# Reading a minibinder's interface with an acetyltransferase-like protein

The binder covers a mixed surface on an acetyltransferase-like protein from Pseudomonadota, made up of helix faces, neighbouring strands and a glycine-rich loop. It is a 65-residue minibinder with three helices and a short tail.

Target sequence: MTHNFEIRKATPRDENSVRLCAEDAYEQYVAAIGKKPAPMVADFGSLIASGSVYVAAETDAELIGFIVFYQKDDHFMLENVAVRSSAAGKGVGKRLITFCEEKAKQAGAKRIKLYTNEKMSENLSIYPHLGYQETDRKTEDGFNRVFFEKSL

Starting binder sequence: SRQERDYEEASRVVKEMEERFGGQVSPELREEIERLLRLLRDEGDQEALYELYWIYHDFFSGAAQ

Structure prediction before any mutation:
């Protein structure tokens, strides 16, 4: 099956599409968390301006996914990755995360770090199977977070 | 055993995925998921486990928050 899409750096014109993609992907968690997850209300304008956002876009079509990552010291922080429900199961997330991992290797980073909300319980099994190791659990600002990292 | 745990966990996630997204899972994707689950159950196929978790990731995209 051919999935014809490209990963490119987001521009300011992408801001609304990124926001809609995040709303589509994270809506499933609003009831369980009791409020909108942080990605649904993130300042995507600032994130795009800082060069931290990449989008997956089909030719002549709408955005089907995005990823937010940036370098810190000796690691990359993977802040957010989302795939539109209409594009799920087509390898979009794999390409987005692989893109982040390759960028991190090219920059000489030693690891990628991420965290997820404890209520996003599927992620707690997903990320270990994708090669991430749990390193900590903390309650921060009323959020129960589970931390992961992957050595590069 | 680890193989039995991996299969049971993967099966549980598929059941939850079907409950939440069943109308969005094409017949073709459903057949592929079932094929991968059989490879995992019957042969302990670790590549099948890996591919299942990439499919799950797309539906449960709650990544780093």
């Amino acid at each position: 099956m051919t999935h014809n899409f490209e990963i490119r750096k987001a521009t300011p014109r992408d801001e609304n599409s990124v926001r809609l993609c995040a709303e589509d992907a994270y809506e499933q968690y609003v009831a369980a968390i009791g409020k909108k997850p942080a990605p649904m209300v993130a300042d995507f304008g600032s994130l795009i301006a800082s060069g931290s956002v990449y989008v997956a876009a089909e030719t002549d079509a709408e955005l089907i996914g995005f990823i937010v990552f940036y370098q810190k010291d000796d690691h990359f922080m993977l802040e957010n990755v989302a795939v539109r429900s209409s594009a799920a199961g087509k390898g979009v997330g794999k390409r987005l995360i692989t893109f982040c991992e390759e960028k991190a290797k090219q920059a000489g980073a030693k690891r990628i770090k991420l965290y997820t909300n404890e209520k996003m319980s599927e992620n707690l099994s997903i990320y270990p199977h994708l090669g991430y190791q749990e390193t900590d659990r903390k309650t921060e600002d009323g959020f129960n977070r589970v931390f992961f990292e992957k050595s590069l | 055993s680890r193989q039995e745990r991996d299969y049971e966990e993967a099966s549980r996630v598929v059941k939850e995925m079907e409950e939440r997204f069943g109308g969005q899972v094409s017949p073709e994707l459903r057949e592929e998921i079932e094929r991968l689950l059989r490879l995992l159950r019957d042969e302990g196929d670790q590549e099948a486990l890996y591919e299942l978790y990439w499919i799950y990731h797309d539906f449960f995209s709650g990544a780093a928050q």

Structures and binding outcomes alike are predictions, with no experiment behind them. Each design adds substitutions to the running best, initially the starting binder, and is compared with it.

## 1. F60W and S61V

This variant's predicted affinity for the target decreases. Binder Trp60 merely repeats phenylalanine's contacts with target Tyr29, Glu122 and Ile126. Binder Val61 rests against target Ala25 and Val83, but serine's hydrogen bond to the Val83 backbone is gone. Losing that hydroxyl may explain the drop, and the starting binder stays.

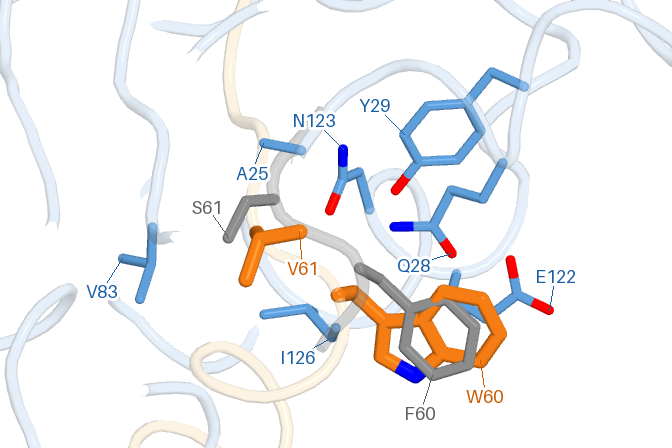
S61V and F60W near target Ala25, Val83 and Ile126, with old side chains gray, new ones orange and target residues blue. Each close-up shows one of several predicted models, with close polar atoms joined by dashes; the description keeps to bonds found in a majority of the models.

## 2. W54S and Y56H

Modeling suggests that the binder loses much of its affinity. Its Trp54 had covered target Gly93, Lys94, Ile97 and Leu130, while its Tyr56 lay against target Ile126. The variant cannot be placed reliably, but smaller, more polar side chains probably cover this largely nonpolar patch poorly. Neither is kept.

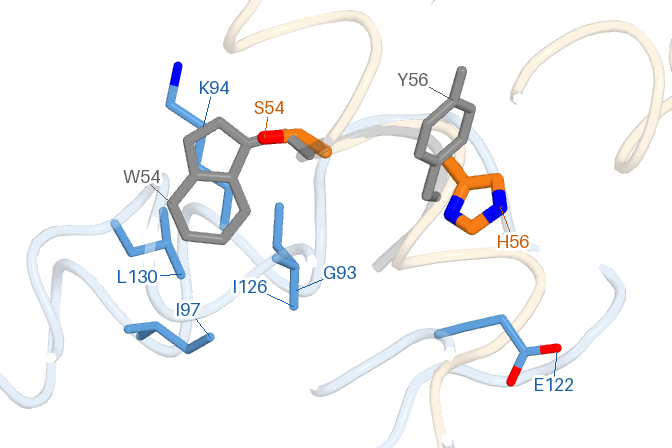
W54S and Y56H beside target Lys94, Ile97, Ile126 and Leu130.

## 3. E16R and D58Y

The predicted outcome is a large loss of binding, and the pair is dropped. Binder Glu16 sat near the like-charged target Glu122, so arginine looks reasonable there. Binder Asp58, however, hydrogen-bonded to the backbone of target Gly89 and Gly93, where a bulky ring may not fit. No dependable pose is available to check this.

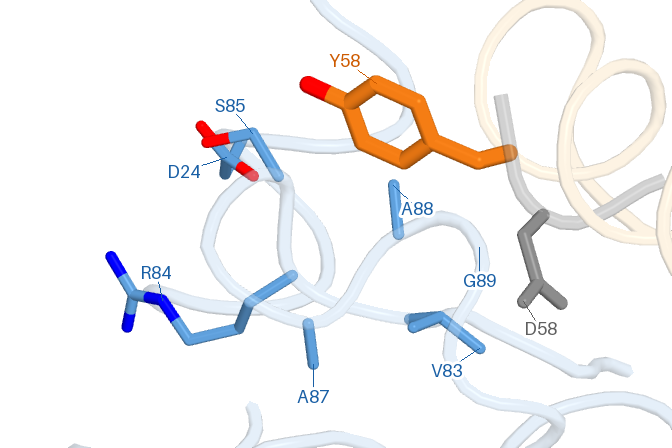
D58Y with target Val83, Ala88 and Gly89.

## 4. F21N and L49F

Against the running best, computed affinity is far lower. Binder Phe21 only grazed target Gln28, and binder Leu49 leaned on target His129. These modest contacts do not explain so large a loss, and the variant's placement is uncertain. The starting binder remains the running best.

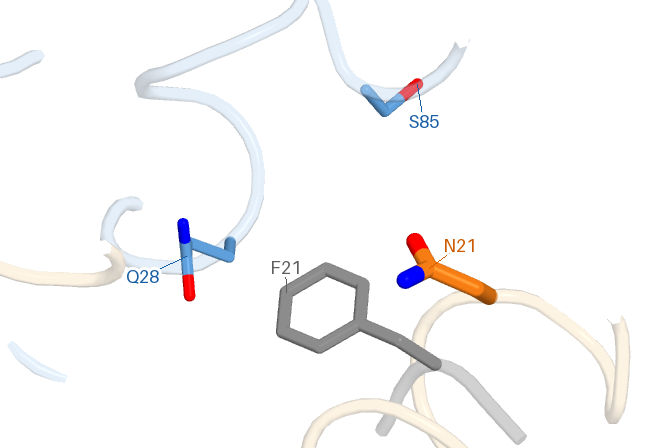
F21N near target Gln28 and Ser85, with the variant laid onto the earlier pose.

## 5. V13T, Y50T and Q65T

The variant's predicted affinity increases. Binder Thr65 gives up glutamine's hydrogen bonds with target Tyr115, keeps contact with Pro39 and Met120, and adds Tyr26 and Pro37, while its backbone bonds to target Arg145. Binder position 13 has no steady contact before or after, and position 50 stays peripheral. The tail changes most visibly, though no substitution is isolated. All three carry forward.

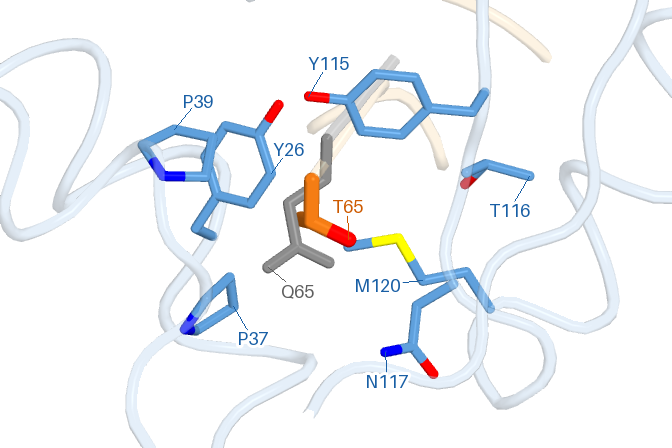
Q65T among target Tyr26, Pro37, Pro39 and Tyr115.

## 6. E51Q and A63W

Modeling indicates a steep fall in affinity. Neutral Gln51 on the binder forfeits the salt bridge to target Lys94. Binder Trp63 loses alanine's backbone hydrogen bond to target Tyr26 and only brushes its surroundings, while neighbouring tail residues release target Glu79 and Pro37. Both the missing charge and the added bulk could contribute. Neither substitution is kept.

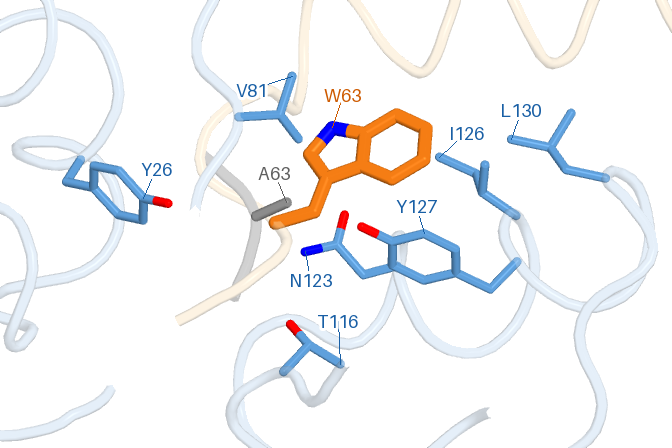
A63W near target Tyr26, Val81, Asn123 and Tyr127.

## 7. F21S, Y53N and F60K

The computed result is a severe loss of binding, so the running best stands. Three aromatic rings leave the binder together: Tyr53 had met target Ile126 and His129, Phe60 had covered target Glu122 and Ile126, and Phe21 had skimmed target Gln28. Uncovering Ile126 is a plausible cost, although no trustworthy arrangement of the complex emerges.

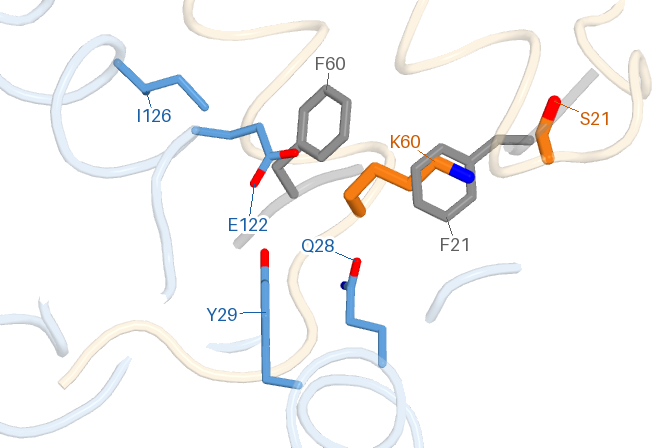
F60K and F21S laid onto the earlier pose, with target Gln28, Tyr29, Glu122 and Ile126.

## 8. E16R, F21Q and D58L

Expected affinity is far below that of the running best, and the set is discarded. Binder Asp58 had bonded to the backbone of target Gly89, Lys90 and Gly93, which leucine's hydrocarbon side chain cannot do. The new binding geometry is unresolved, and the other substitutions, near target Glu122 and Gln28, may share the blame.

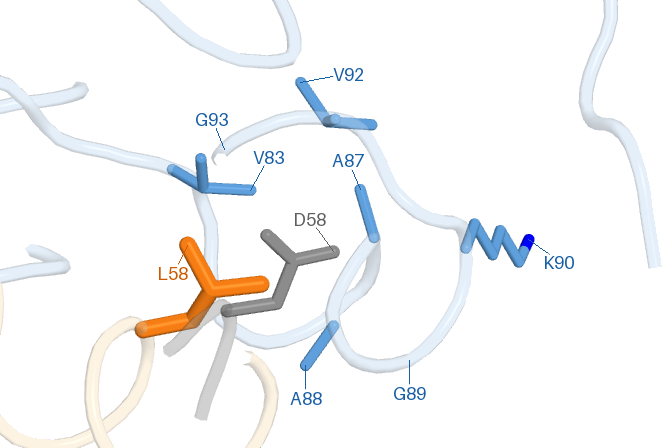
D58L beside target Gly89, Lys90 and Gly93.

## 9. D58N and G62A

Predicted affinity decreases sharply. Binder Asn58 keeps the hydrogen bond to target Gly93 but loses those to Gly89 and Lys90. Asparagine matches aspartate in size, which suggests that the loop's backbone NH groups prefer a charged acceptor. Binder Ala62 also shifts its backbone bond from target Tyr26 to Asn123, so the causes remain entangled. Neither substitution carries forward.

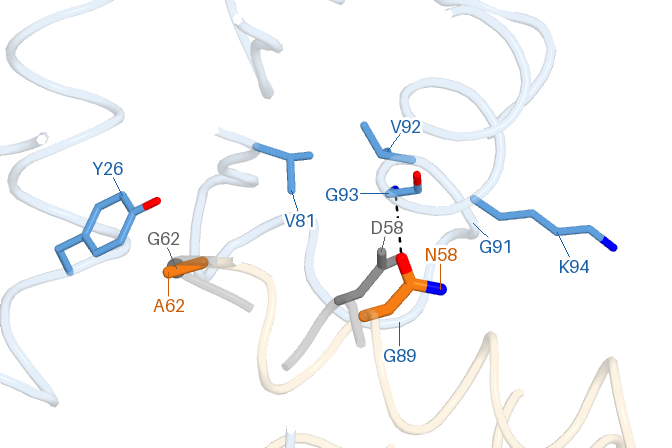
D58N and G62A with target Tyr26, Gly89 and Gly93.

## 10. Q24L and T65Q

Modeling suggests that the binder retains about the same affinity. Its Leu24 makes firmer contact with target Ser85, while its Gln65 trades threonine's contacts for one with target Ala38. These effects may offset each other or both be small, which cautions against crediting Thr65 alone for design 5. The running best is unchanged.

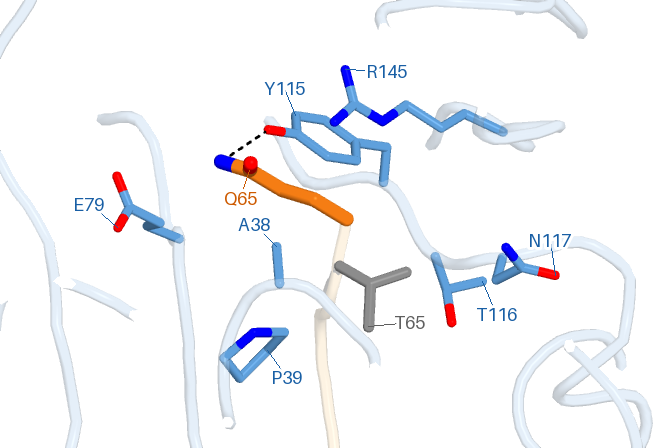
T65Q near target Ala38, Pro39 and Arg145.

## 11. E9T and D58S

The predicted outcome is a large loss of binding. Binder Glu9 had only glancing contact with target Ser125 and His129, and threonine has nothing steady. Binder Ser58 bonds to target Gly89 through its main chain, but aspartate's side-chain bonds disappear. A short, neutral hydroxyl seems a poor stand-in for the carboxylate. The pair is dropped.

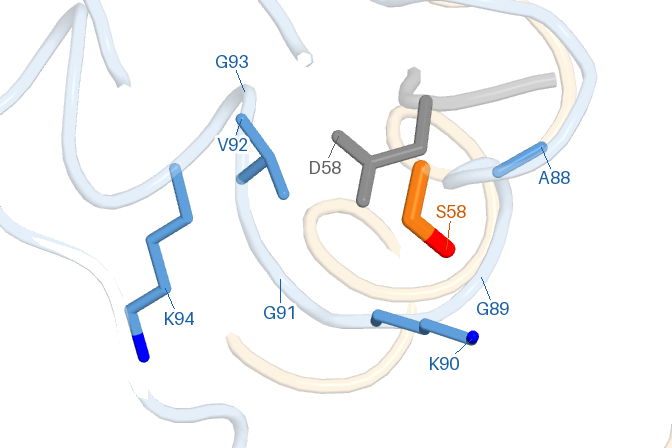
D58S beside target Gly89, Lys90 and Gly93.

## 12. Y56L and S61N

Compared with the running best, computed affinity is higher. Binder Ser61 was only loosely engaged in that design. Asn61 settles against target Ala25, Tyr26 and Ala82 and hydrogen-bonds to Tyr26 and the Val83 backbone, perhaps helped by its longer polar side chain. Binder Leu56 preserves tyrosine's contact with target Ile126. Both substitutions enter the running best and share the credit.

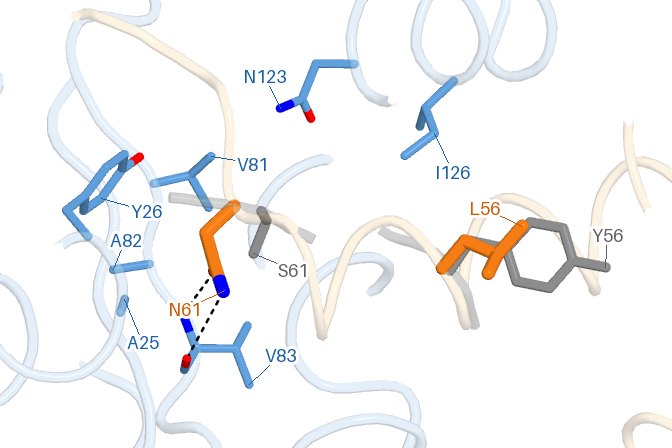
S61N and Y56L with target Ala25, Tyr26, Val83 and Ile126.

## 13. Y53P and N61F

This variant's predicted affinity drops steeply. Binder Phe61 still contacts target Ala25, Tyr26 and Ala82 but, like valine earlier, cannot bond to the Val83 backbone through its side chain. Binder Pro53 keeps target His129, loses Ile126 and may distort its own helix, since proline lacks a backbone NH. Design 12 stays.

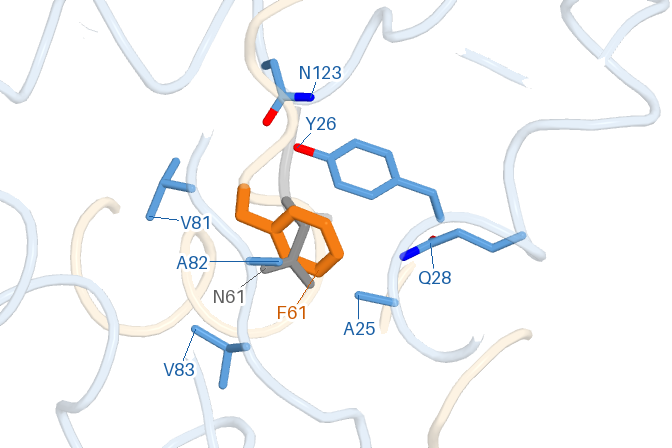
N61F among target Ala25, Tyr26, Ala82 and Val83.

## 14. T13V and G62Y

Modeling suggests that the binder gains affinity. Its Gly62 offered only backbone bonds, to target Thr116 and Asn123. Tyr62 lies against target Leu78 through Val81, Leu114 through Thr116, and Tyr127. Its hydroxyl bonds to the backbones of target Leu78 and Tyr115, and its main chain to target Tyr26 and Val81.

The ring appears to fill a pocket while finding partners for its polar tip. Binder Val13, the starting residue restored, touches target Glu122 as threonine did, so Tyr62 is the likelier cause, though it is not tested alone. Both carry forward, despite some lost contact with target Ile126 and Leu130.

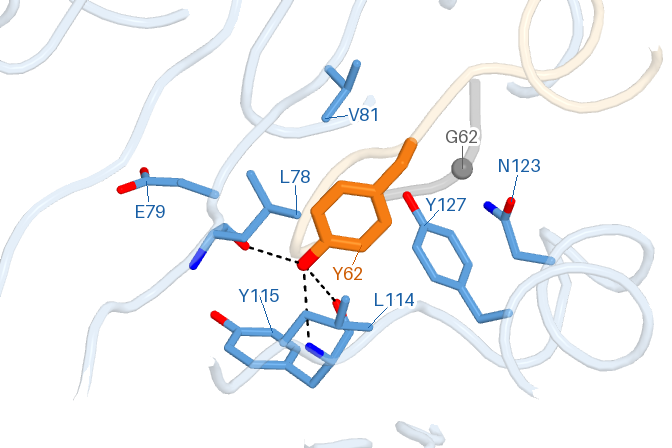
G62Y with target Leu78, Val81, Tyr115 and Tyr127.

## 15. W54D and Y62G

The computed outcome is a loss of binding. Binder Asp54 forms a salt bridge with target Lys94 but abandons Gly93, Ile97 and Leu130. Binder Gly62 vacates the pocket, keeping only a backbone bond to target Tyr26. The new charge pair apparently cannot repay the removal of two rings, and design 14 stays.

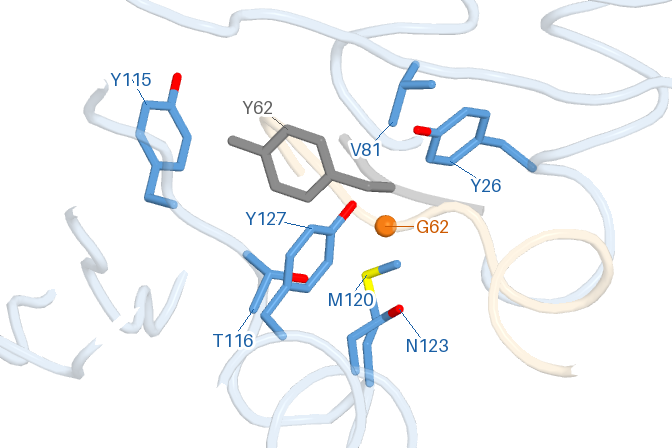
Y62G near target Tyr26, Val81, Tyr115 and Thr116.

## 16. F59Q and A64Y

Expected affinity is far lower than for the running best. Binder Gln59 loses phenylalanine's backbone bond to target Gln28 and scarcely reaches Ala88. Binder Tyr64 leaves alanine's site at target Glu79 and Tyr115 for Val81, Val83, Gly93 and Ile97. The binder's first helix also loses contacts with target Glu122 and Ser125, suggesting a wider rearrangement. Neither substitution is kept.

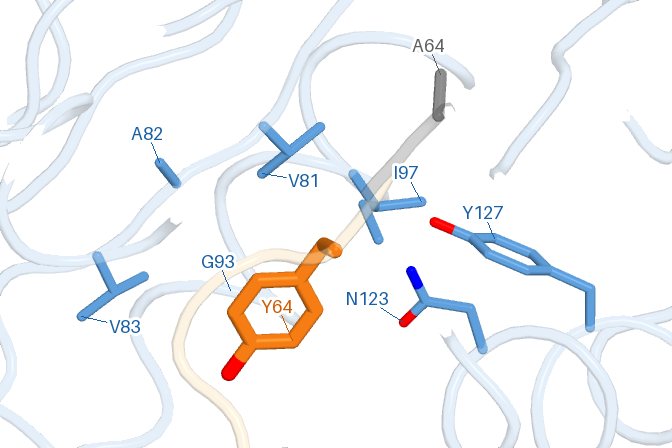
A64Y near target Val81, Val83, Gly93 and Ile97, with the old binder laid onto the new pose.

## 17. W54L and Y62G

Predicted affinity decreases. Binder Leu54 reaches target Lys94 and Leu130 but misses Gly93 and Ile97. Binder Gly62 holds backbone bonds to target Tyr26 and Val81 while losing all of the ring's contacts. Reduced coverage at either site could account for the result, and the running best stands.

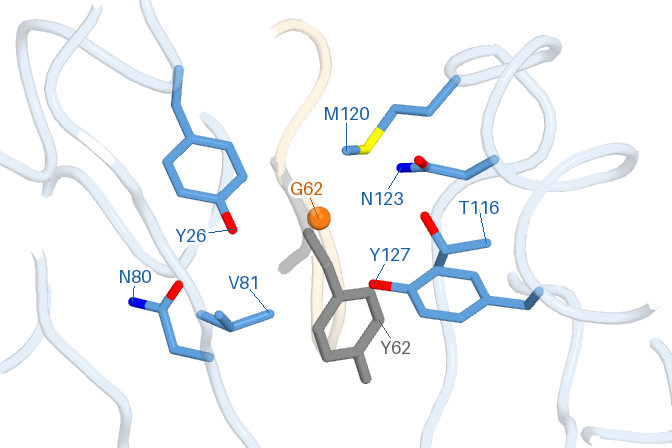
Y62G with target Tyr26, Asn80, Val81 and Tyr127.

## What this target wants from a binder

Design 14 is the overall best, with a confidently modelled interface and far better predicted binding than the start. It differs from the start by Y50T, Y56L, S61N, G62Y and Q65T.

Final binder sequence: SRQERDYEEASRVVKEMEERFGGQVSPELREEIERLLRLLRDEGDQEALTELYWILHDFFNYAAT

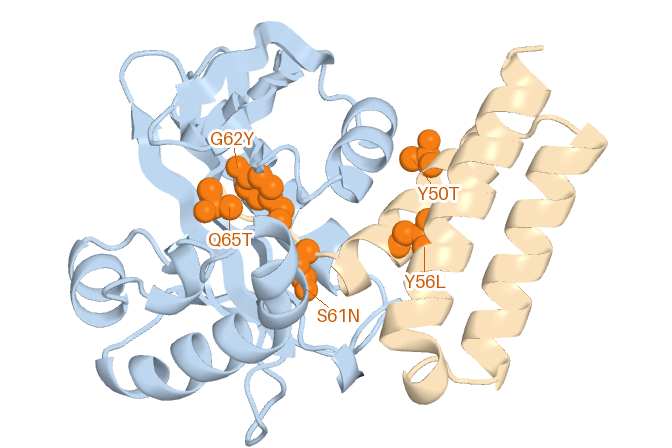
The final complex, with the target pale blue, the binder pale orange and side chains that differ from the start as orange spheres.

The binder's third helix and tail carry most of the interface. Because substitutions come in groups, the preferences at each position are inferences.

On the helix, the predictions favor Asp58 facing the backbone of the target's glycine-rich loop, since every design replacing it fares far worse. They also favor broad aromatic surfaces at binder Tyr53, Trp54, Phe59 and Phe60, and an acidic Glu51 opposite target Lys94. Binder His57 sits among target Val81, Ile97, Ile126 and Tyr127 but is never varied.

In the tail, they favor a polar Asn61 that reaches the target's Val83 backbone, Tyr62 filling the pocket along the target's strands, and small residues at 63 and 64. Binder positions 13, 24, 50 and 65 seem more permissive.

The predictions argue against removing the carboxylate at 58, stripping the main contact rings, placing proline in the third helix, or putting nonpolar side chains at 61 and bulky ones at 63 or 64.